# Reading a nanobody interface with acylphosphatase

The target is an acylphosphatase from Bacillaceae: MGIGLWKEVIDVKRYHAIVSGRVQGVGFRFQAQMNAQTHDLTGWVRNKSNGDVELEIQGDPKNIETFFESLHTLRFPAKIKHIEQNEKEPLPHEKKFVIYH

The starting nanobody, numbered sequentially like the target: EVQLQASGGGLVQAGGSLRLSCAASGSIDEVDKWAWYRQSPGKERELVAKSGRIWTLYADSVKGRFTISNDAAKNTVDLQMNSLKPEDTAVYYCNATLRPPGASSGSTEEVWGQGTQVTVSS

Modelled complex:
């Protein structure tokens, strides 16, 4: 019996998200980066010209769910109105969650 | 006991539209999440769309064509399916994650509805 018989599968998902509300100029991208690091997630976040924040996030789907739920703890004046997400193919070798400017 | 009743399936030509509906009945404190899954013969069940209180999530294959919406007052969820393709042919299942009345903080229960067949002909 080889030591490689262990069933070890890490479920990795990737999502693209558009966050609407009062989310620019309020520390949102920094909070998203901190939340991603806390939950072992990779990806990126940026401001859009229409006032939304756009992000991609990758990792364990349970941790991704917790990441989005924890964004509700943003301090005034930040306020999330809606988050629309879609699943994407995971990227290999992504190691950080980065803020794009 | 909570039960989910789905409806709205049927036969439609490619490019057409259908609206699925799912209603929860029984004693419910709050529905945390709604979801629609689908399964084609010989394939694994896949997530189509999911929603929580202020967020929605879509499978990449349905983005821009399907819209999930819910009515918390009625405990219902709908799936509006537009621009249907033969690849959308499947049995569609609704699913809810909910808190029963008097449940411990954080306790939730997952409930499934019966499937409804959607068939898209070319």
């Amino acid at each position: 019996m080889g030591i490689g018989l262990w069933k070890e599968v890490i479920d990795v998902k990737r999502y693209h998200a558009i966050v609407s509300g009062r989310v620019q100029g309020v520390g949102f991208r920094f909070q998203a980066q901190m939340n991603a690091q806390t939950h072992d997630l990779t990806g990126w976040v940026r401001n859009k010209s229409n006032g939304d924040v756009e992000l991609e996030i990758q990792g364990d789907p349970k941790n991704i769910e917790t990441f989005f739920e924890s964004l509700h703890t943003l301090r005034f004046p930040a306020k999330i109105k809606h988050i629309e997400q879609n699943e994407k193919e995971p990227l290999p070798h992504e190691k950080k969650f980065v803020i794009y400017h | 006991e909570v039960q989910l009743q789905a409806s709205g399936g049927g036969l439609v030509q490619a490019g057409g539209s259908l609206r699925l509906s799912c209603a929860a009945s029984g004693s419910i404190d709050e529905v945390d999440k709604w979801a629609w899954y689908r399964q084609s013969p010989g394939k694994e069940r896949e997530l189509v769309a999911k929603s929580g209180r202020i967020w929605t999530l879509y499978a990449d294959s349905v983005k821009g064509r399907f819209t999930i919406s819910n009515d918390a007052a009625k405990n219902t969820v709908d799936l509006q399916m537009n621009s249907l393709k033969p690849e959308d042919t499947a049995v569609y299942y609704c699913n809810a994650t909910l808190r029963p009345p008097g449940a411990s903080s954080g306790s939730t229960e997952e409930v499934w509805g019966q499937g409804t067949q959607v068939t898209v002909s070319s």

Structures and binding effects here are computed rather than measured, with a model scoring each interface.

## CDR1 and CDR2

What happens when the starting nanobody, our first reference, takes K33N and W55I together? The modelled interaction gets weaker. In the reference, K33 in CDR1 forms a salt bridge with the target's helical E65, and W55 in CDR2 rests against the target's I83. The variant cannot be placed with confidence. Removing a charge and shrinking a large aromatic could each be costly, but this design cannot separate them.

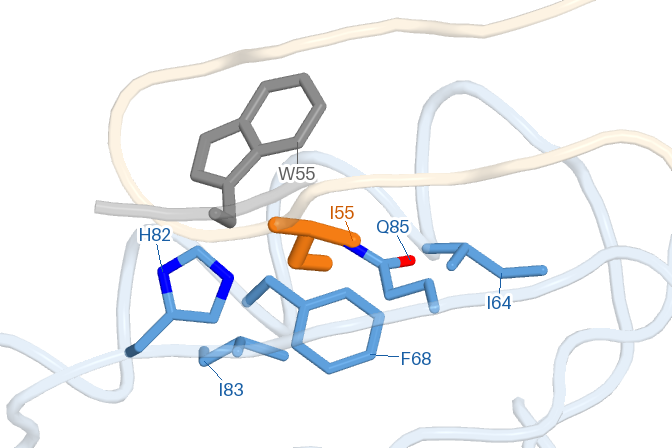
W55I laid onto the earlier pose near target F68, H82 and I83, with the old side chain gray, the new one orange and target residues blue. These views use one predicted model apiece and draw its polar contacts as dashes; the text follows the consensus of the predictions, so the two can differ.

Does A59T, further along CDR2, make a difference? Predicted affinity is essentially unchanged. The binder's A59 has no consistent contact, and threonine only grazes the target's E87, apparently too little to matter. The reference keeps its alanine.

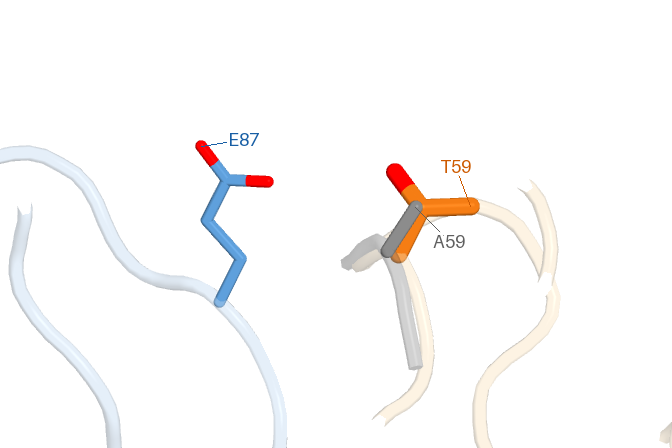
A59T beside target E87.

What about Y58Q combined with A59H? This design is less likely to bind, by the model. The binder's Y58 lays its ring against the target's E84 while its backbone hydrogen-bonds to Q85 and E87, and A59 contributes no steady contact. The variant has no reliable pose. Losing the ring is a plausible cause, though the added histidine could also be responsible.

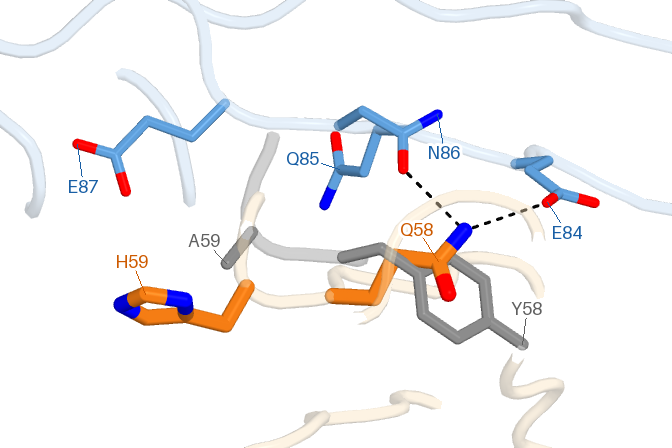
Y58Q and A59H along target residues E84 to E87.

## Where CDR2 meets the target's helix and strand

Can a change as small as I54L matter? Yes: predicted affinity is much higher, and this design becomes the reference. The binder's I54 touches H72 in a target helix and I80 in a strand, with backbone hydrogen bonds to H82 and I83. Leucine keeps the H72 contact and the I83 bond but drops the other two, so the contacts alone do not explain the gain. Moving the side chain's branch one carbon away from the backbone may allow a more comfortable fit.

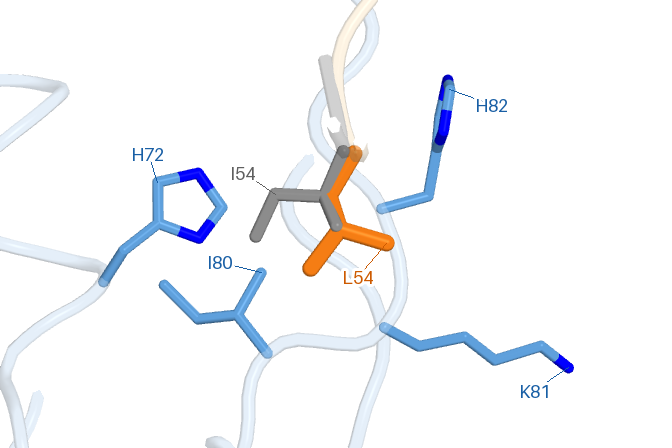
I54L among target H72, I80, K81 and H82.

How does W55I fare alone, on this new reference? The modelled interaction becomes far weaker. The binder's tryptophan had covered the target's I83, and with isoleucine the model finds no convincing arrangement. Both side chains are hydrophobic, which suggests that the size or flat shape of the ring system matters too.

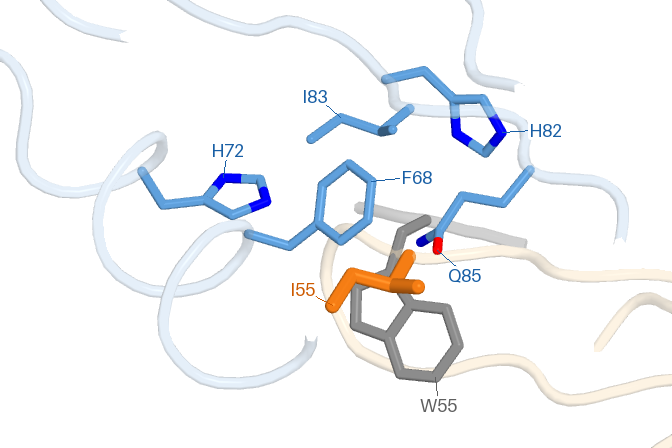
W55I laid onto the earlier pose, near target F68, H72 and I83.

Suppose the binder takes L54H and T56N together? The result is far inferior by the score. L54 had provided a nonpolar contact with the target's H72. T56 had both touched and hydrogen-bonded to the target's H82, while pairing its backbone with I83 and Q85. The variant's position is uncertain, and either substitution could have disturbed this closely fitted stretch.

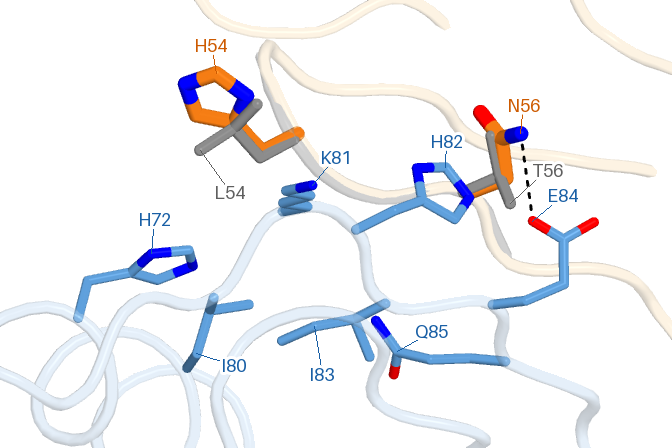
L54H and T56N beside target H72 and the stretch from I80 to Q85.

What do the larger rings of L54F and Y58W do? They make binding much less likely, by the model. The binder's L54 and Y58 had sat against the target's H72 and E84 respectively, and no dependable pose remains to show what replaces those contacts. Crowding is a reasonable guess, though it cannot be assigned to either position.

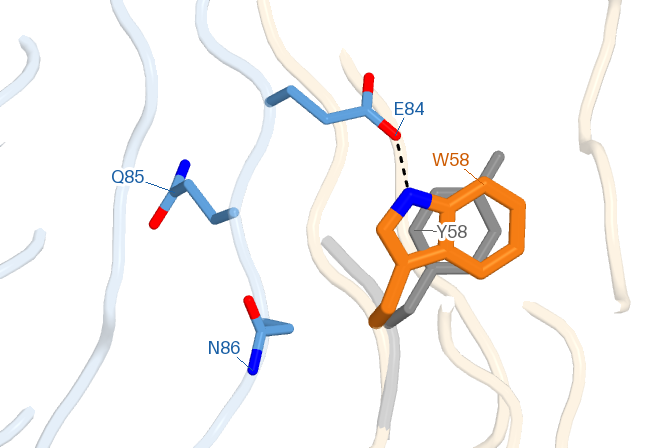
Y58W near target E84, Q85 and N86.

## Along the strand pairing

How does the interface respond to T56D? Predicted affinity falls sharply. The binder's threonine offers the target's H82 both a hydrogen bond and a surface to lean on, and the aspartate variant cannot be docked confidently. Aspartate lacks the methyl and hydroxyl groups, generally suits strands less well, and would bring negative charge near the target's E84. Any of these might unsettle the backbone pairing.

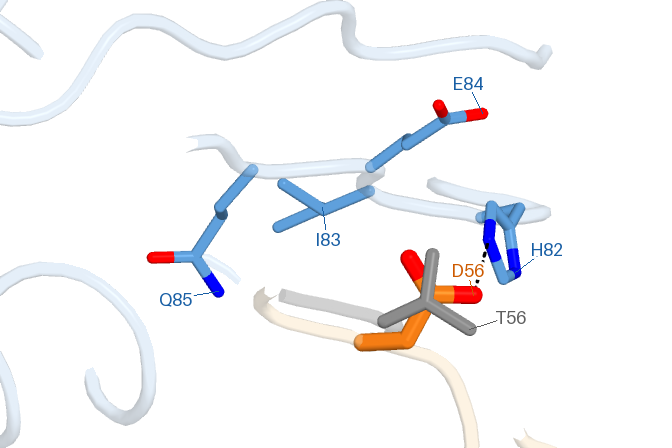
T56D next to target H82, I83, E84 and Q85.

And L57F, one residue along? The modelled interaction is much weaker. Leucine here lies against the target's Y15, Q85 and N86, whereas phenylalanine leaves the binder without a trustworthy pose. Although an aromatic ring could in principle stack on Y15, it may be too wide or rigid for this spot.

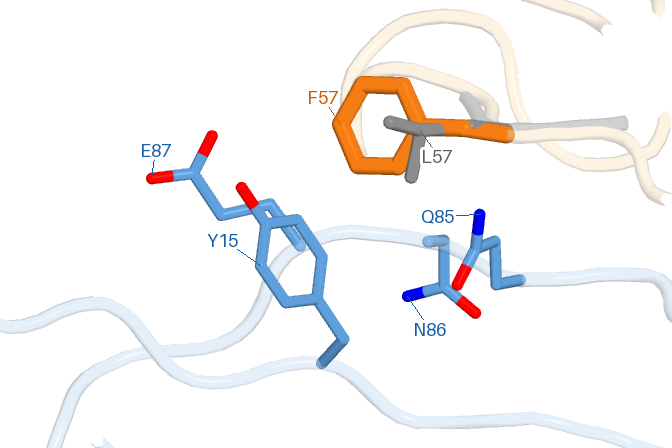
L57F near target Y15, Q85, N86 and E87.

What if the same position takes L57R? Predicted affinity rises, and arginine joins L54 in the reference. Like leucine, it packs against the target's Y15 and Q85. It gives up the N86 contact but adds a hydrogen bond to Q85. Its flexible stem probably does much of leucine's job while its charged tip reaches a polar partner.

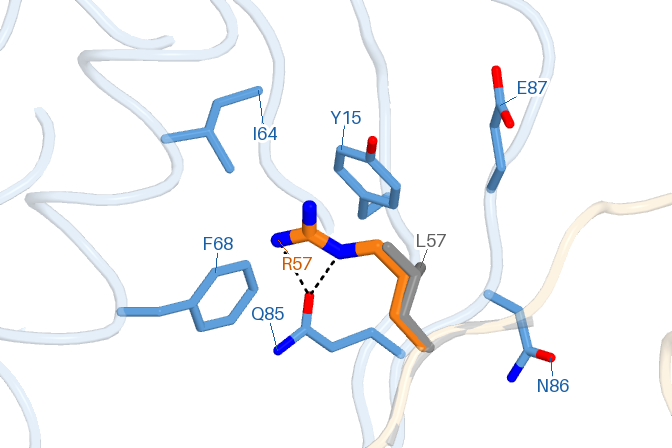
L57R with target Y15, I64, F68 and Q85 to E87.

How do W55T and R57I work as a pair? By the score, they are far inferior to the reference. They remove the binder's ring over target I83 and the arginine that meets target Y15 and Q85, and the model cannot settle on a placement. Both new side chains are shorter and branch next to the backbone, but their separate costs cannot be read from this design.

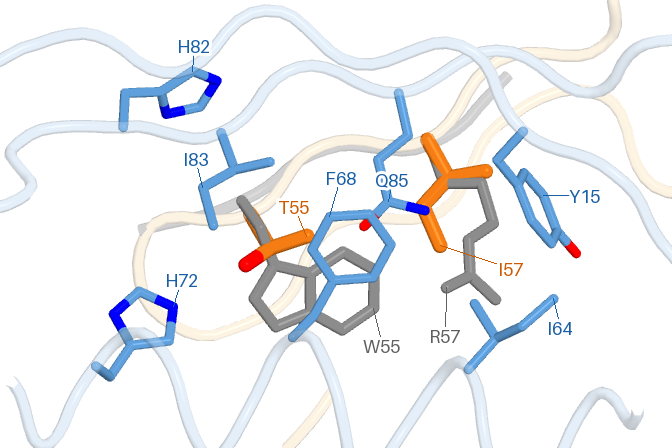
W55T and R57I near target Y15, F68, I83 and Q85.

## The two ends of the CDR2 contact

What follows from R53F with L54V? Binding becomes far less likely in the model. The binder's residue 53 only brushes the target's H72, whether it is arginine or phenylalanine. Valine at 54 keeps the H72 contact and the backbone bond to I83, but loses a contact with target K81 that leucine makes in the current reference. A shorter reach may be the problem, which would fit leucine's advantage over the similarly branched isoleucine, but R53F may contribute too.

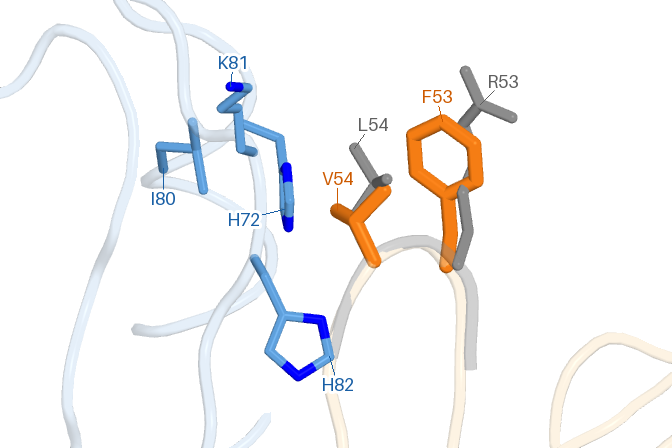
R53F and L54V beside target H72, I80, K81 and H82.

What does removing a side chain with Y58G do? The modelled interaction weakens. Glycine preserves the backbone hydrogen bonds to the target's Q85 and E87, but the packing against E84 disappears. Elsewhere, the binder's framework K63 loses touch with target N86, and the binder's D60 comes close to the like-charged target E89. The tyrosine therefore seems to help position this end of the interface as well as supplying its own contact.

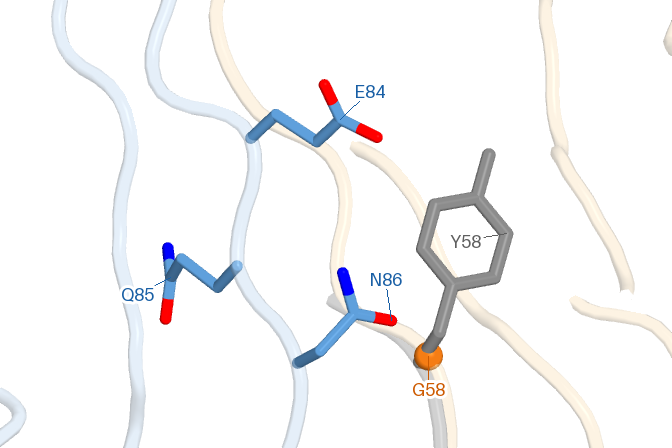
Y58G opposite target E84, Q85 and N86.

## The side chains facing target Y15 and I83

Where does R57V leave the design? Its predicted affinity is far lower. The binder's arginine had reached the target's Y15 and hydrogen-bonded to Q85, and the valine variant has no well-defined pose. Valine's side chain cannot make that bond and is shorter than even the original leucine, so it probably falls short of the packing surface too.

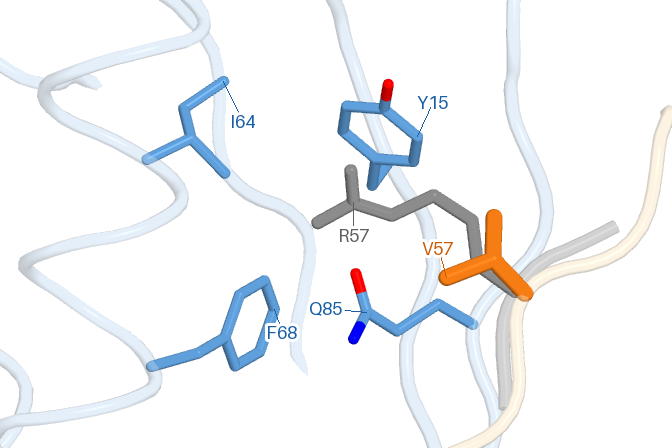
R57V near target Y15, I64, F68 and Q85.

What does W55T do without a second substitution? It makes the modelled interaction much weaker. The binder's tryptophan packed against target I83, and with threonine the predicted placement becomes unreliable. Small polar threonine and hydrophobic isoleucine both fare badly here, supporting the inference that this site needs a broad side chain.

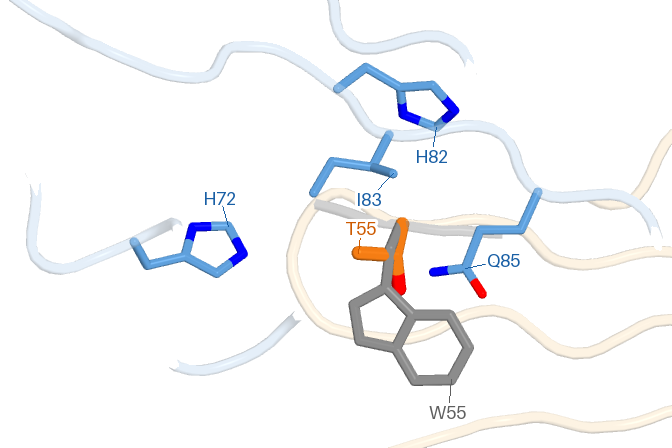
W55T near target H72, H82, I83 and Q85.

## The interface edge and CDR3

Finally, what comes of pairing A59T with T97I in CDR3? The design is superior by the score, and both substitutions are kept. The binder's residue 59 skims the target's E87 before and after, and residue 97 has no lasting target contact in either form, so these contacts do not explain the gain. A59T alone made no real difference on the starting sequence, but T97I is never tested alone, so neither can take the credit.

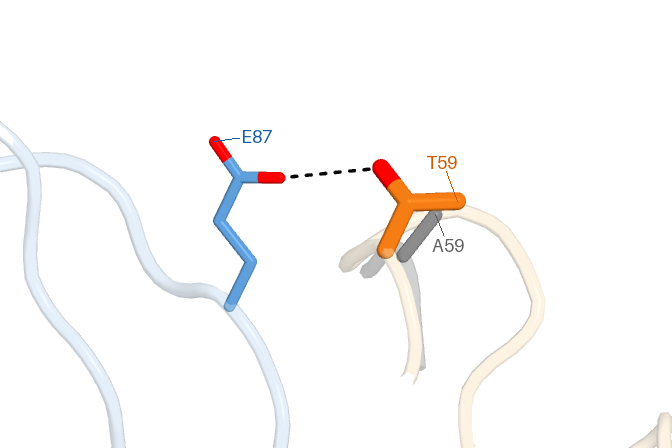
A59T at target E87.

## The whole complex

The best design overall carries I54L, L57R, A59T and T97I: EVQLQASGGGLVQAGGSLRLSCAASGSIDEVDKWAWYRQSPGKERELVAKSGRLWTRYTDSVKGRFTISNDAAKNTVDLQMNSLKPEDTAVYYCNAILRPPGASSGSTEEVWGQGTQVTVSS

Its predicted affinity is far higher than the starting nanobody's, although the model is only moderately confident in the interface. In this complex, the binder's R57 also forms a salt bridge with the target's E65.

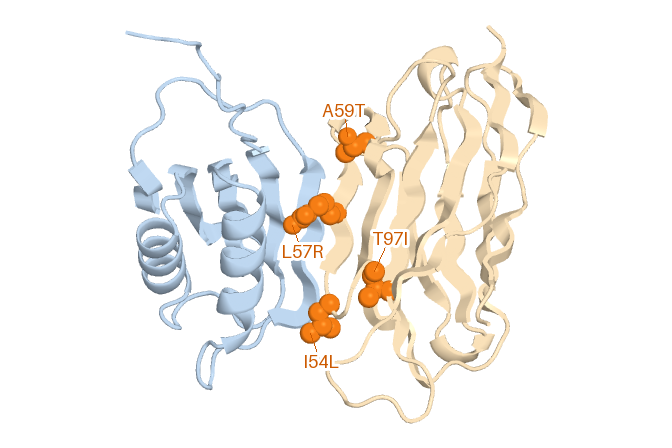
The final complex, with the target pale blue, the binder pale orange and side chains that differ from the start as orange spheres.

## What this target asks of a binder

The predictions favor a CDR2 that pairs like an extra strand with the target, using the backbones of binder residues 54, 56 and 58 to hydrogen-bond with target I83, Q85 and E87. The binder's framework K63 adds a contact with target N86.

Along that stretch, the model prefers leucine at 54 against target H72 and K81, a broad tryptophan at 55 over I83, and threonine at 56 to pack and hydrogen-bond with H82. Position 57 does best with long, flexible arginine, which meets target Y15, Q85 and E65, though leucine is tolerated. Tyrosine at 58 covers target E84. T59 and I97 are favored as a pair, for reasons that remain unclear.

The substitutions to avoid, by these predictions, are isoleucine or threonine at 55, aspartate at 56, phenylalanine or valine at 57, and glycine at 58. Histidine, phenylalanine and valine at 54 also appear only in weaker-scoring designs, but always alongside another substitution, so the case against them is less certain.